Client: The target is a polyhydroxyalkanoic acid system family protein from a Hyphomicrobiales bacterium, and the starting design is an 87-residue minibinder. How does it sit?

Target sequence: MPQPVTFTISHRLGKDEAARRLRKGFADLPTNFTPLFRINDQRWTGDRFDFSLSALAQLITGTVEVFDDNVRVELILPSLLARFASQIPGLIQREARLMLEKK

Starting design: MSEYIRFVAARLLLLMILFLVLQLIFFLAFDEGGDEPETPEERRERRERKREMERRQREIKREIRELEREHERLMREEERREREERD

Backbone model:
């Protein structure tokens, strides 16, 4: 069974600026990720980005939603990662705090 | 044996996902447009955090490549073992 993982990344950019940065960054997604991932599909609908990727013959899908003070991420991970799924949000939020927060 | 190969594959995929999410964080945290000027000291600290993040991204990418090579080696070894069992 696929394993859903949901977490949020806090920011102080406002929805429009956060979405702008993500659209700009995701425009380079094929260039930066192609050796690591096969990109099956990607689509922006308003402030929602949906994607489908393959790596090691495993399917990874997800959703990124942009809000005024956070970004919500949902990943649907293959069962290969079920054992590690609960650890992923904590690792990510630690990195986000270090990089997105001002002093 | 084949459990070990699955373990290596899981670690590899986990690192790839962490790299993907670190890129998301990087896009949110660092951009040259739109922000008002900061004090020189604040700018220096932001540049240092950006360089640190870029270094972490490179390190993770390197670890991914190393683990990819190990996974490919293990897959080839498993194929040889299967052929030897057939005589």
């Amino acid at each position: 069974m696929p394993q859903p993982v949901t977490f949020t990344i806090s920011h102080r950019l406002g929805k429009d600026e956060a979405a702008r940065r993500l659209r700009k960054g995701f425009a380079d997604l094929p260039t930066n990720f192609t050796p690591l991932f096969r990109i099956n599909d990607q689509r922006w609908t308003g402030d929602r980005f949906d994607f489908s990727l393959s790596a090691l013959a495993q399917l990874i899908t997800g959703t990124v939603e942009v809000f005024d003070d956070n970004v919500r991420v949902e990943l649907i991970l293959p069962s290969l990662l079920a054992r590690f799924a609960s650890q992923i949000p904590g690792l990510i939020q630690r990195e986000a705090r270090l990089m997105l927060e001002k002093k | 044996m084949s459990e070990y190969i699955r373990f290596v594959a899981a670690r590899l995929l986990l690192l790839m996902i962490l790299f993907l999410v670190l890129q998301l964080i990087f896009f949110l945290a660092f951009d040259e447009g739109g922000d008002e000027p900061e004090t020189p000291e604040e700018r220096r600290e932001r540049r240092e955090r950006k360089r640190e993040m870029e270094r972490r991204q490179r390190e993770i990418k390197r670890e991914i490549r190393e683990l990819e090579r190990e996974h490919e080696r293990l897959m080839r070894e498993e194929e040889r073992r299967e052929r030897e069992e057939r005589d």

Consultant: The binder's first helix lies along a largely hydrophobic surface formed by the target's strands, helices and loops. Binder L13 meets target A55 and I60, V21 meets F7 and I92, and L28 reaches A18 and L100. In the loop that follows, binder D31 forms salt bridges with target R20 and K24, while R56 on the second helix pairs with target E95. All structures and binding outcomes here are computed, not measured.

Client: Is the F19Y variant predicted to bind more or less avidly than the starting design?

Consultant: About equally avidly, so the start remains our baseline, the best design so far. On the first helix, F19 touches target F33 and L36. Tyrosine retains the ring and the L36 contact, and losing F33 has no evident cost.

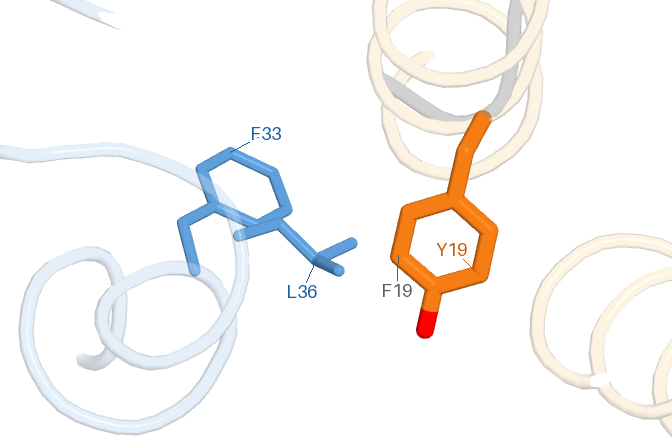
F19Y beside target F33 and L36, with the old side chain gray, the new one orange and target residues blue. The close-ups each come from a single predicted structure, whose polar contacts are dashed; the discussion ignores those that don't recur across predictions.

Client: Does I25L+F27M+E52G+M53A bring a gain in affinity?

Consultant: No, predicted affinity is essentially unchanged, and the baseline stays. On the first helix, L25 trades target L100 for I9, while M27 keeps G25 but loses F26. On the second, position 52 has no steady contact either way, and A53 still touches target M99. These hydrophobic exchanges may roughly balance.

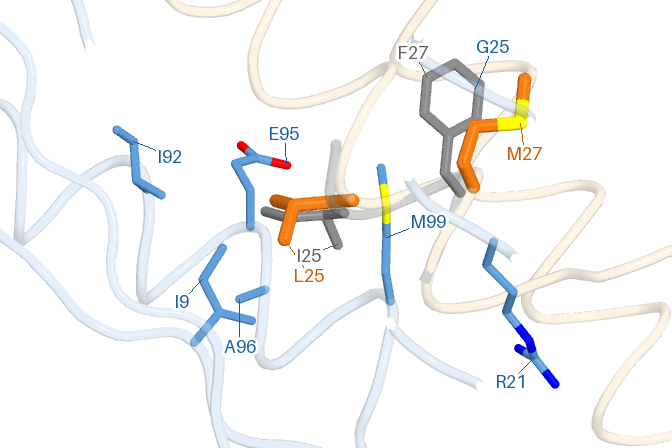
I25L and F27M among target I9, G25, E95 and A96.

Client: Is binding better after V21M, or not?

Consultant: Better, yes, in the prediction. Midway along the first helix, valine touches target F7 and I92. Methionine keeps I92 and exchanges F7 for L75 on a strand. A longer nonpolar side chain probably fills this hydrophobic space more fully. V21M joins the baseline.

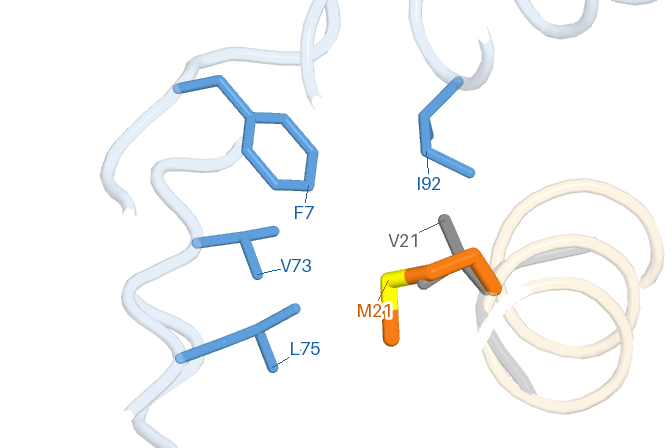
V21M with target F7, V73, L75 and I92.

Client: If the binder carried A29W, would binding get stronger?

Consultant: No, it is predicted to weaken, so A29 stays. This alanine ends the first helix against target M99 and L100. Tryptophan keeps L100 and reaches S10, but M99 is lost, and binder I25 separates from target E95. The large ring may disturb how the helix sits.

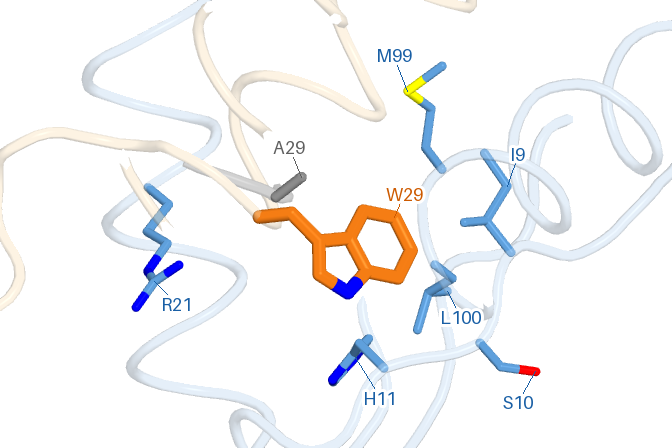
A29W near target S10, M99 and L100.

Client: Does A9L+Q23L+A29I+R49T lose or gain affinity relative to the baseline?

Consultant: It loses a great deal of predicted affinity and is dropped. On the first helix, L9 fits more closely against target L56 and L80, but L23 loses glutamine's contact with F33, and I29 leaves M99 and L100, only grazing R21. On the second, T49 gives up target K102. Crowding at binder position 29 would fit the tryptophan result, though any of these mutations could contribute.

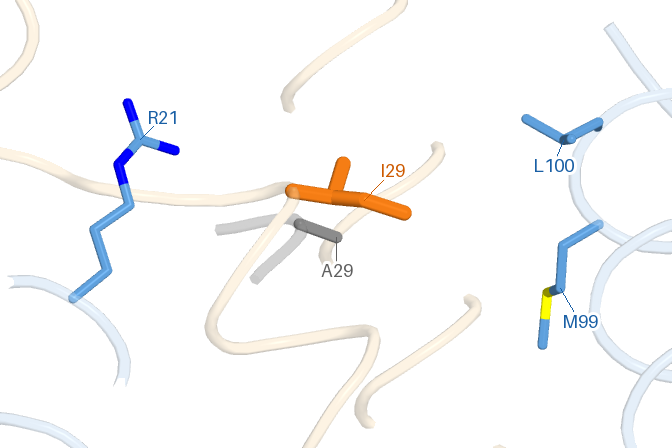
A29I with target R21, M99 and L100.

Client: Determine whether binding rises after A10V+L13F+R49Y+E68Q.

Consultant: No, predicted binding falls, and the baseline holds. Early in the first helix, V10 adds target F84, and F13 gains L56 and L80 while losing P78. On the second helix, Y49 hydrogen-bonds to the backbone of target L98, and Q68 remains peripheral. However, binder L20 loses target F51, and binder L24 loses I9 and L22. Extra bulk in one place may loosen packing farther along.

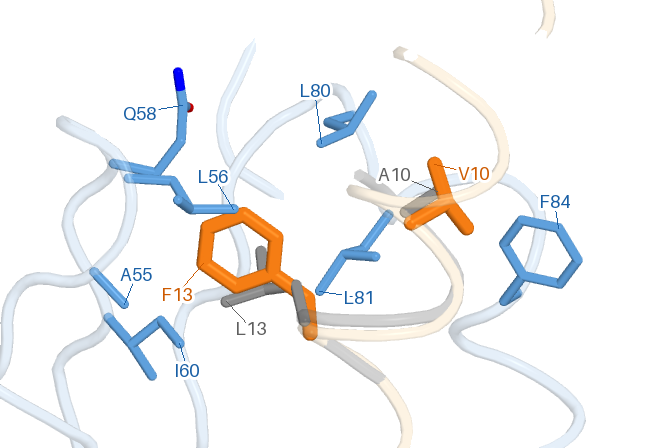
L13F and A10V near target A55, L56, I60, L80 and F84.

Client: Does the L14P+Q23D+E32R+R56N variant bind more or less avidly than the baseline?

Consultant: Far less avidly, by prediction, so it is set aside. P14 touches target F84 instead of I88, and proline lacks the backbone NH that helical hydrogen bonding needs. D23 loosens from target F33, R32 in the loop brings a like charge toward target K24, and N56 loses the salt bridge to target E95. Each is a plausible liability, and none is tested alone.

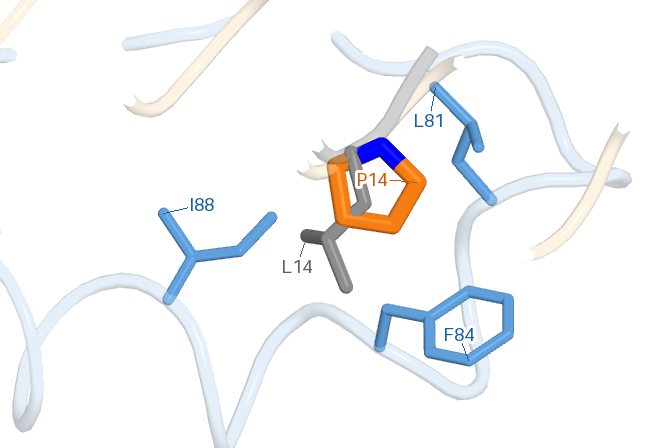
L14P beside target L81, F84 and I88.

Client: Is L13P+L14I+I25V+F27A a gain-of-affinity combination?

Consultant: No, it reduces predicted affinity, and we keep the baseline. All lie on the first helix. P13 loses target Q58, I60 and P78, I14 shifts from I88 to L81 and F84, V25 loses E95, and A27 loses G25 and F26. Smaller side chains and a proline within the helix probably leave a poorer fit.

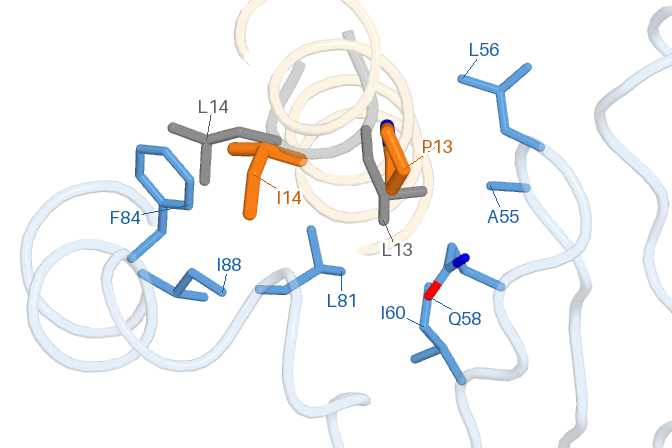
L13P and L14I among target A55, Q58, I60, L81, F84 and I88.

Client: Is binding better after L12Y+L13M+I17Y+L20I, or not?

Consultant: Not better; the prediction is about level, so the baseline stays. Along the first helix, Y12 adds target A55, and M13 keeps most of leucine's partners. Y17 extends beyond target I60 to L75, L77, P78 and L81 and hydrogen-bonds to the backbone of I76. Meanwhile I20 gains target L53 but loses F33 and F37, which may offset those additions.

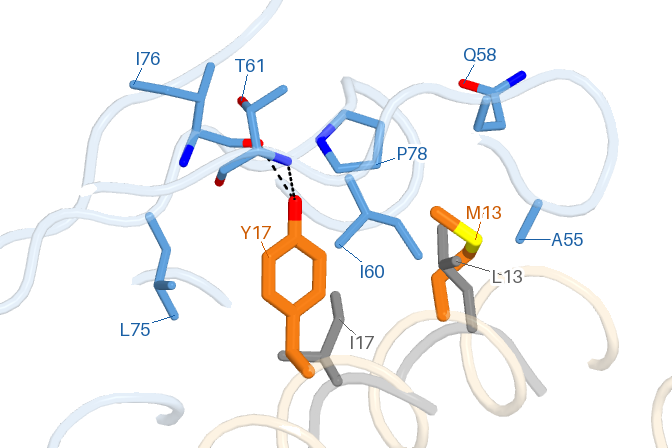
L13M and I17Y with target A55, I60, L75, I76 and P78.

Client: Would carrying Q23G strengthen binding?

Consultant: No, predicted binding stays about the same, and Q23 is retained. Glutamine rests against target F33, which glycine hardly reaches. That contact seems to matter little, even though glycine also tends to destabilize helices.

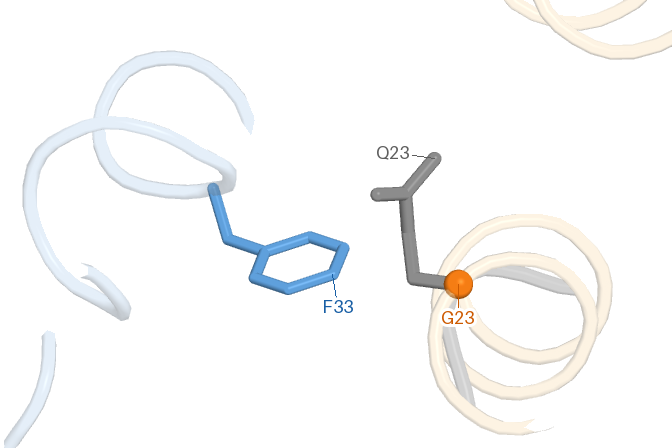
Q23G next to target F33.

Client: Does E45I lose or gain affinity?

Consultant: Neither gain nor loss is predicted, so it is not adopted. At this second-helix position, neither glutamate nor isoleucine has a lasting contact with the target, so the added hydrophobic surface has no partner.

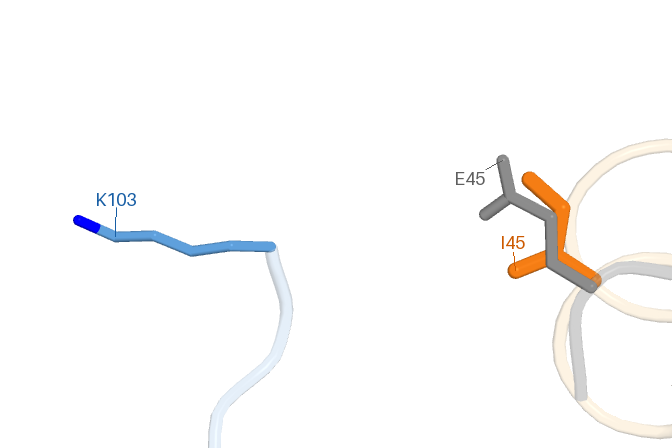
E45I with target K103.

Client: Determine whether binding rises after F19Y+M21L+F26Y+D31P.

Consultant: Yes, predicted binding rises, and all four enter the baseline. On the first helix, L21 keeps target L75 and I92 and recovers F7, Y19 retains F33 and L36, and position 26 still makes no steady contact. In the loop, P31 stays against target R21. It gives up aspartate's salt bridges to R20 and K24 but also removes a like charge near E17. F19Y was neutral alone, so leucine's fit or a stiffer loop may be responsible, though their shares cannot be separated.

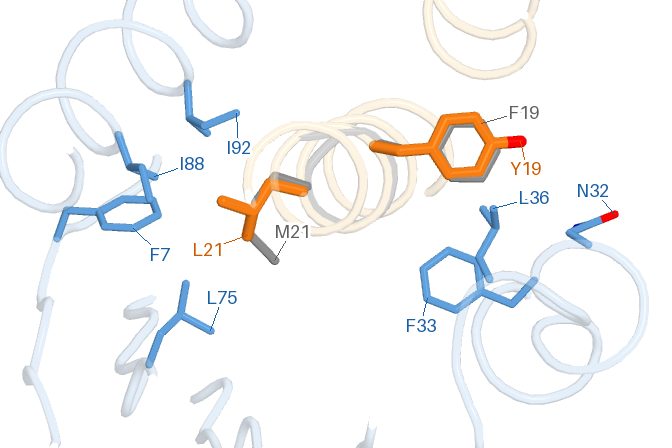
M21L and F19Y with target F7, F33, L36, L75 and I92.

Client: Does the M16D variant bind more or less avidly than this baseline?

Consultant: About equally avidly in the model, so M16 stays. Both side chains touch target F37 from the first helix, and binder I17 picks up target L77. A charge beside an aromatic ring might be expected to cost something, and the contacts do not explain the tolerance.

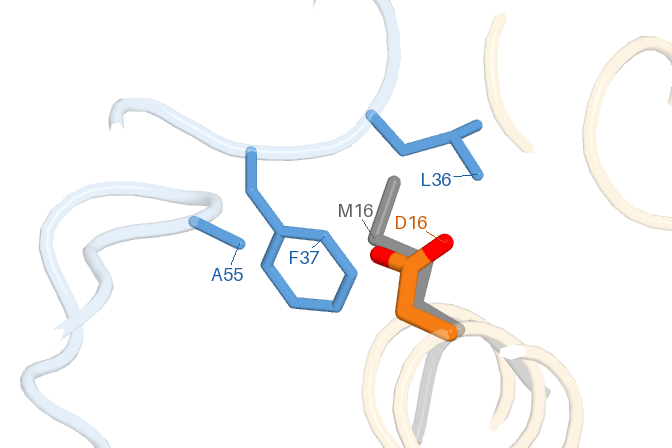
M16D near target L36, F37 and A55.

Client: Is D35E a gain-of-affinity mutation?

Consultant: No, predicted affinity is about unchanged, as is the baseline. The mutation lengthens a loop side chain while preserving its charge, and neither version engages the target steadily.

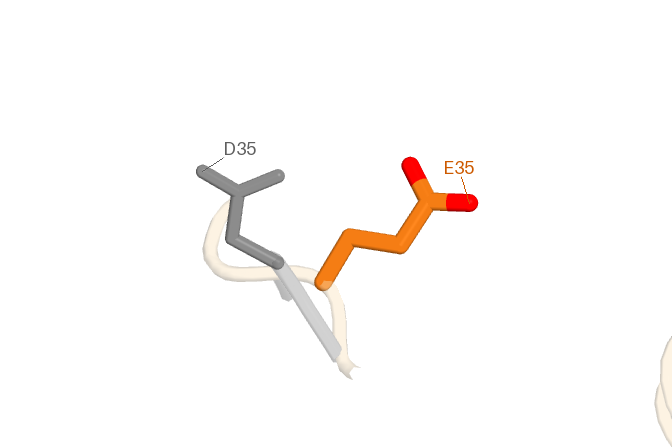
D35E, with no target residue close enough to be drawn.

Client: Is binding better after L14F+L18Y+G33N+K61M, or not?

Consultant: Better, yes, as modelled, and the whole set is carried forward. On the first helix, F14 keeps target I88 and trades F84 for L91. Y18 leaves I88, keeps I92 and hydrogen-bonds to E95. N33 in the loop only brushes target R20. On the second helix, M61 settles against target F33 and F37, where lysine had no steady contact. A hydroxyl paired with a carboxylate and a nonpolar chain against aromatic rings both make chemical sense, but neither is isolated.

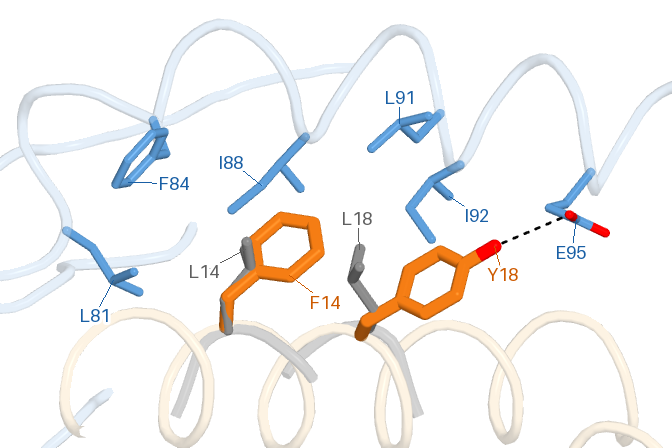
L14F and L18Y with target F84, I88, L91, I92 and E95.

Client: If the binder carried I17L+L24F+I25Y+E36I, would binding get stronger?

Consultant: No, it is predicted to weaken sharply, and the set is discarded. On the first helix, L17 adds target L75, and F24 leaves target L22 while reaching F49, F51 and V64. Y25 loses target I92 and E95, and I36 in the loop loses a faint contact with K103. Binder L28 also parts from target L13 and L100, and binder A29 from M99. The adjacent rings may push this end of the helix out of place.

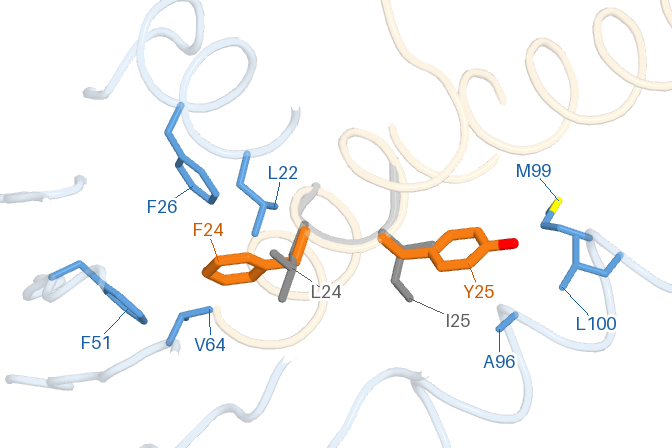
L24F and I25Y among target L22, F26, F51, V64, A96 and M99.

Client: Which design comes out best overall?

Consultant: The one carrying L14F+L18Y+F19Y+V21L+F26Y+D31P+G33N+K61M. It is predicted to bind far better than the start, with a confidently modelled interface.

Final design: MSEYIRFVAARLLFLMIYYLLLQLIYFLAFPENGDEPETPEERRERRERKREMERRQREIMREIRELEREHERLMREEERREREERD

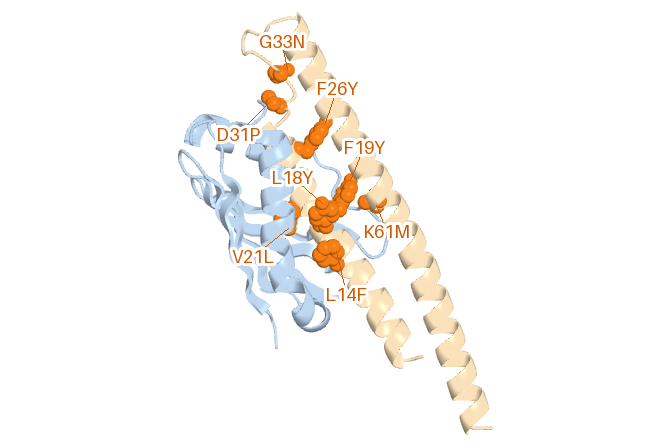
The whole final complex, with the target pale blue, the binder pale orange and side chains that differ from the start as orange spheres.

Client: What does this target want from a binder?

Consultant: The predictions favor an unbroken, hydrophobic first helix with side chains sized to their sites. The clearest evidence is at binder position 21, where methionine beats valine and leucine, in the best design, spans target F7, L75 and I92. Leucine or methionine appears to suit position 13 near target A55 and L81. Aliphatic residues at binder positions 17, 20, 24, 25 and 28 carry much of the remaining packing, with a small alanine at 29.

As a group, the predictions also favor binder F14 against target I88 and L91, Y18 hydrogen-bonded to E95, and M61 against F33 and F37. The best design retains the salt bridge from binder R56 to target E95 as well.

They disfavor bulk at binder position 29 and, less certainly because other mutations came along, proline at 13 or 14 and paired aromatic rings at 24 and 25. Proline is accommodated in the loop at 31. The single mutations at binder positions 16, 19, 23, 35 and 45 make little predicted difference, and extra contacts seem to help only when the rest of the helix stays seated.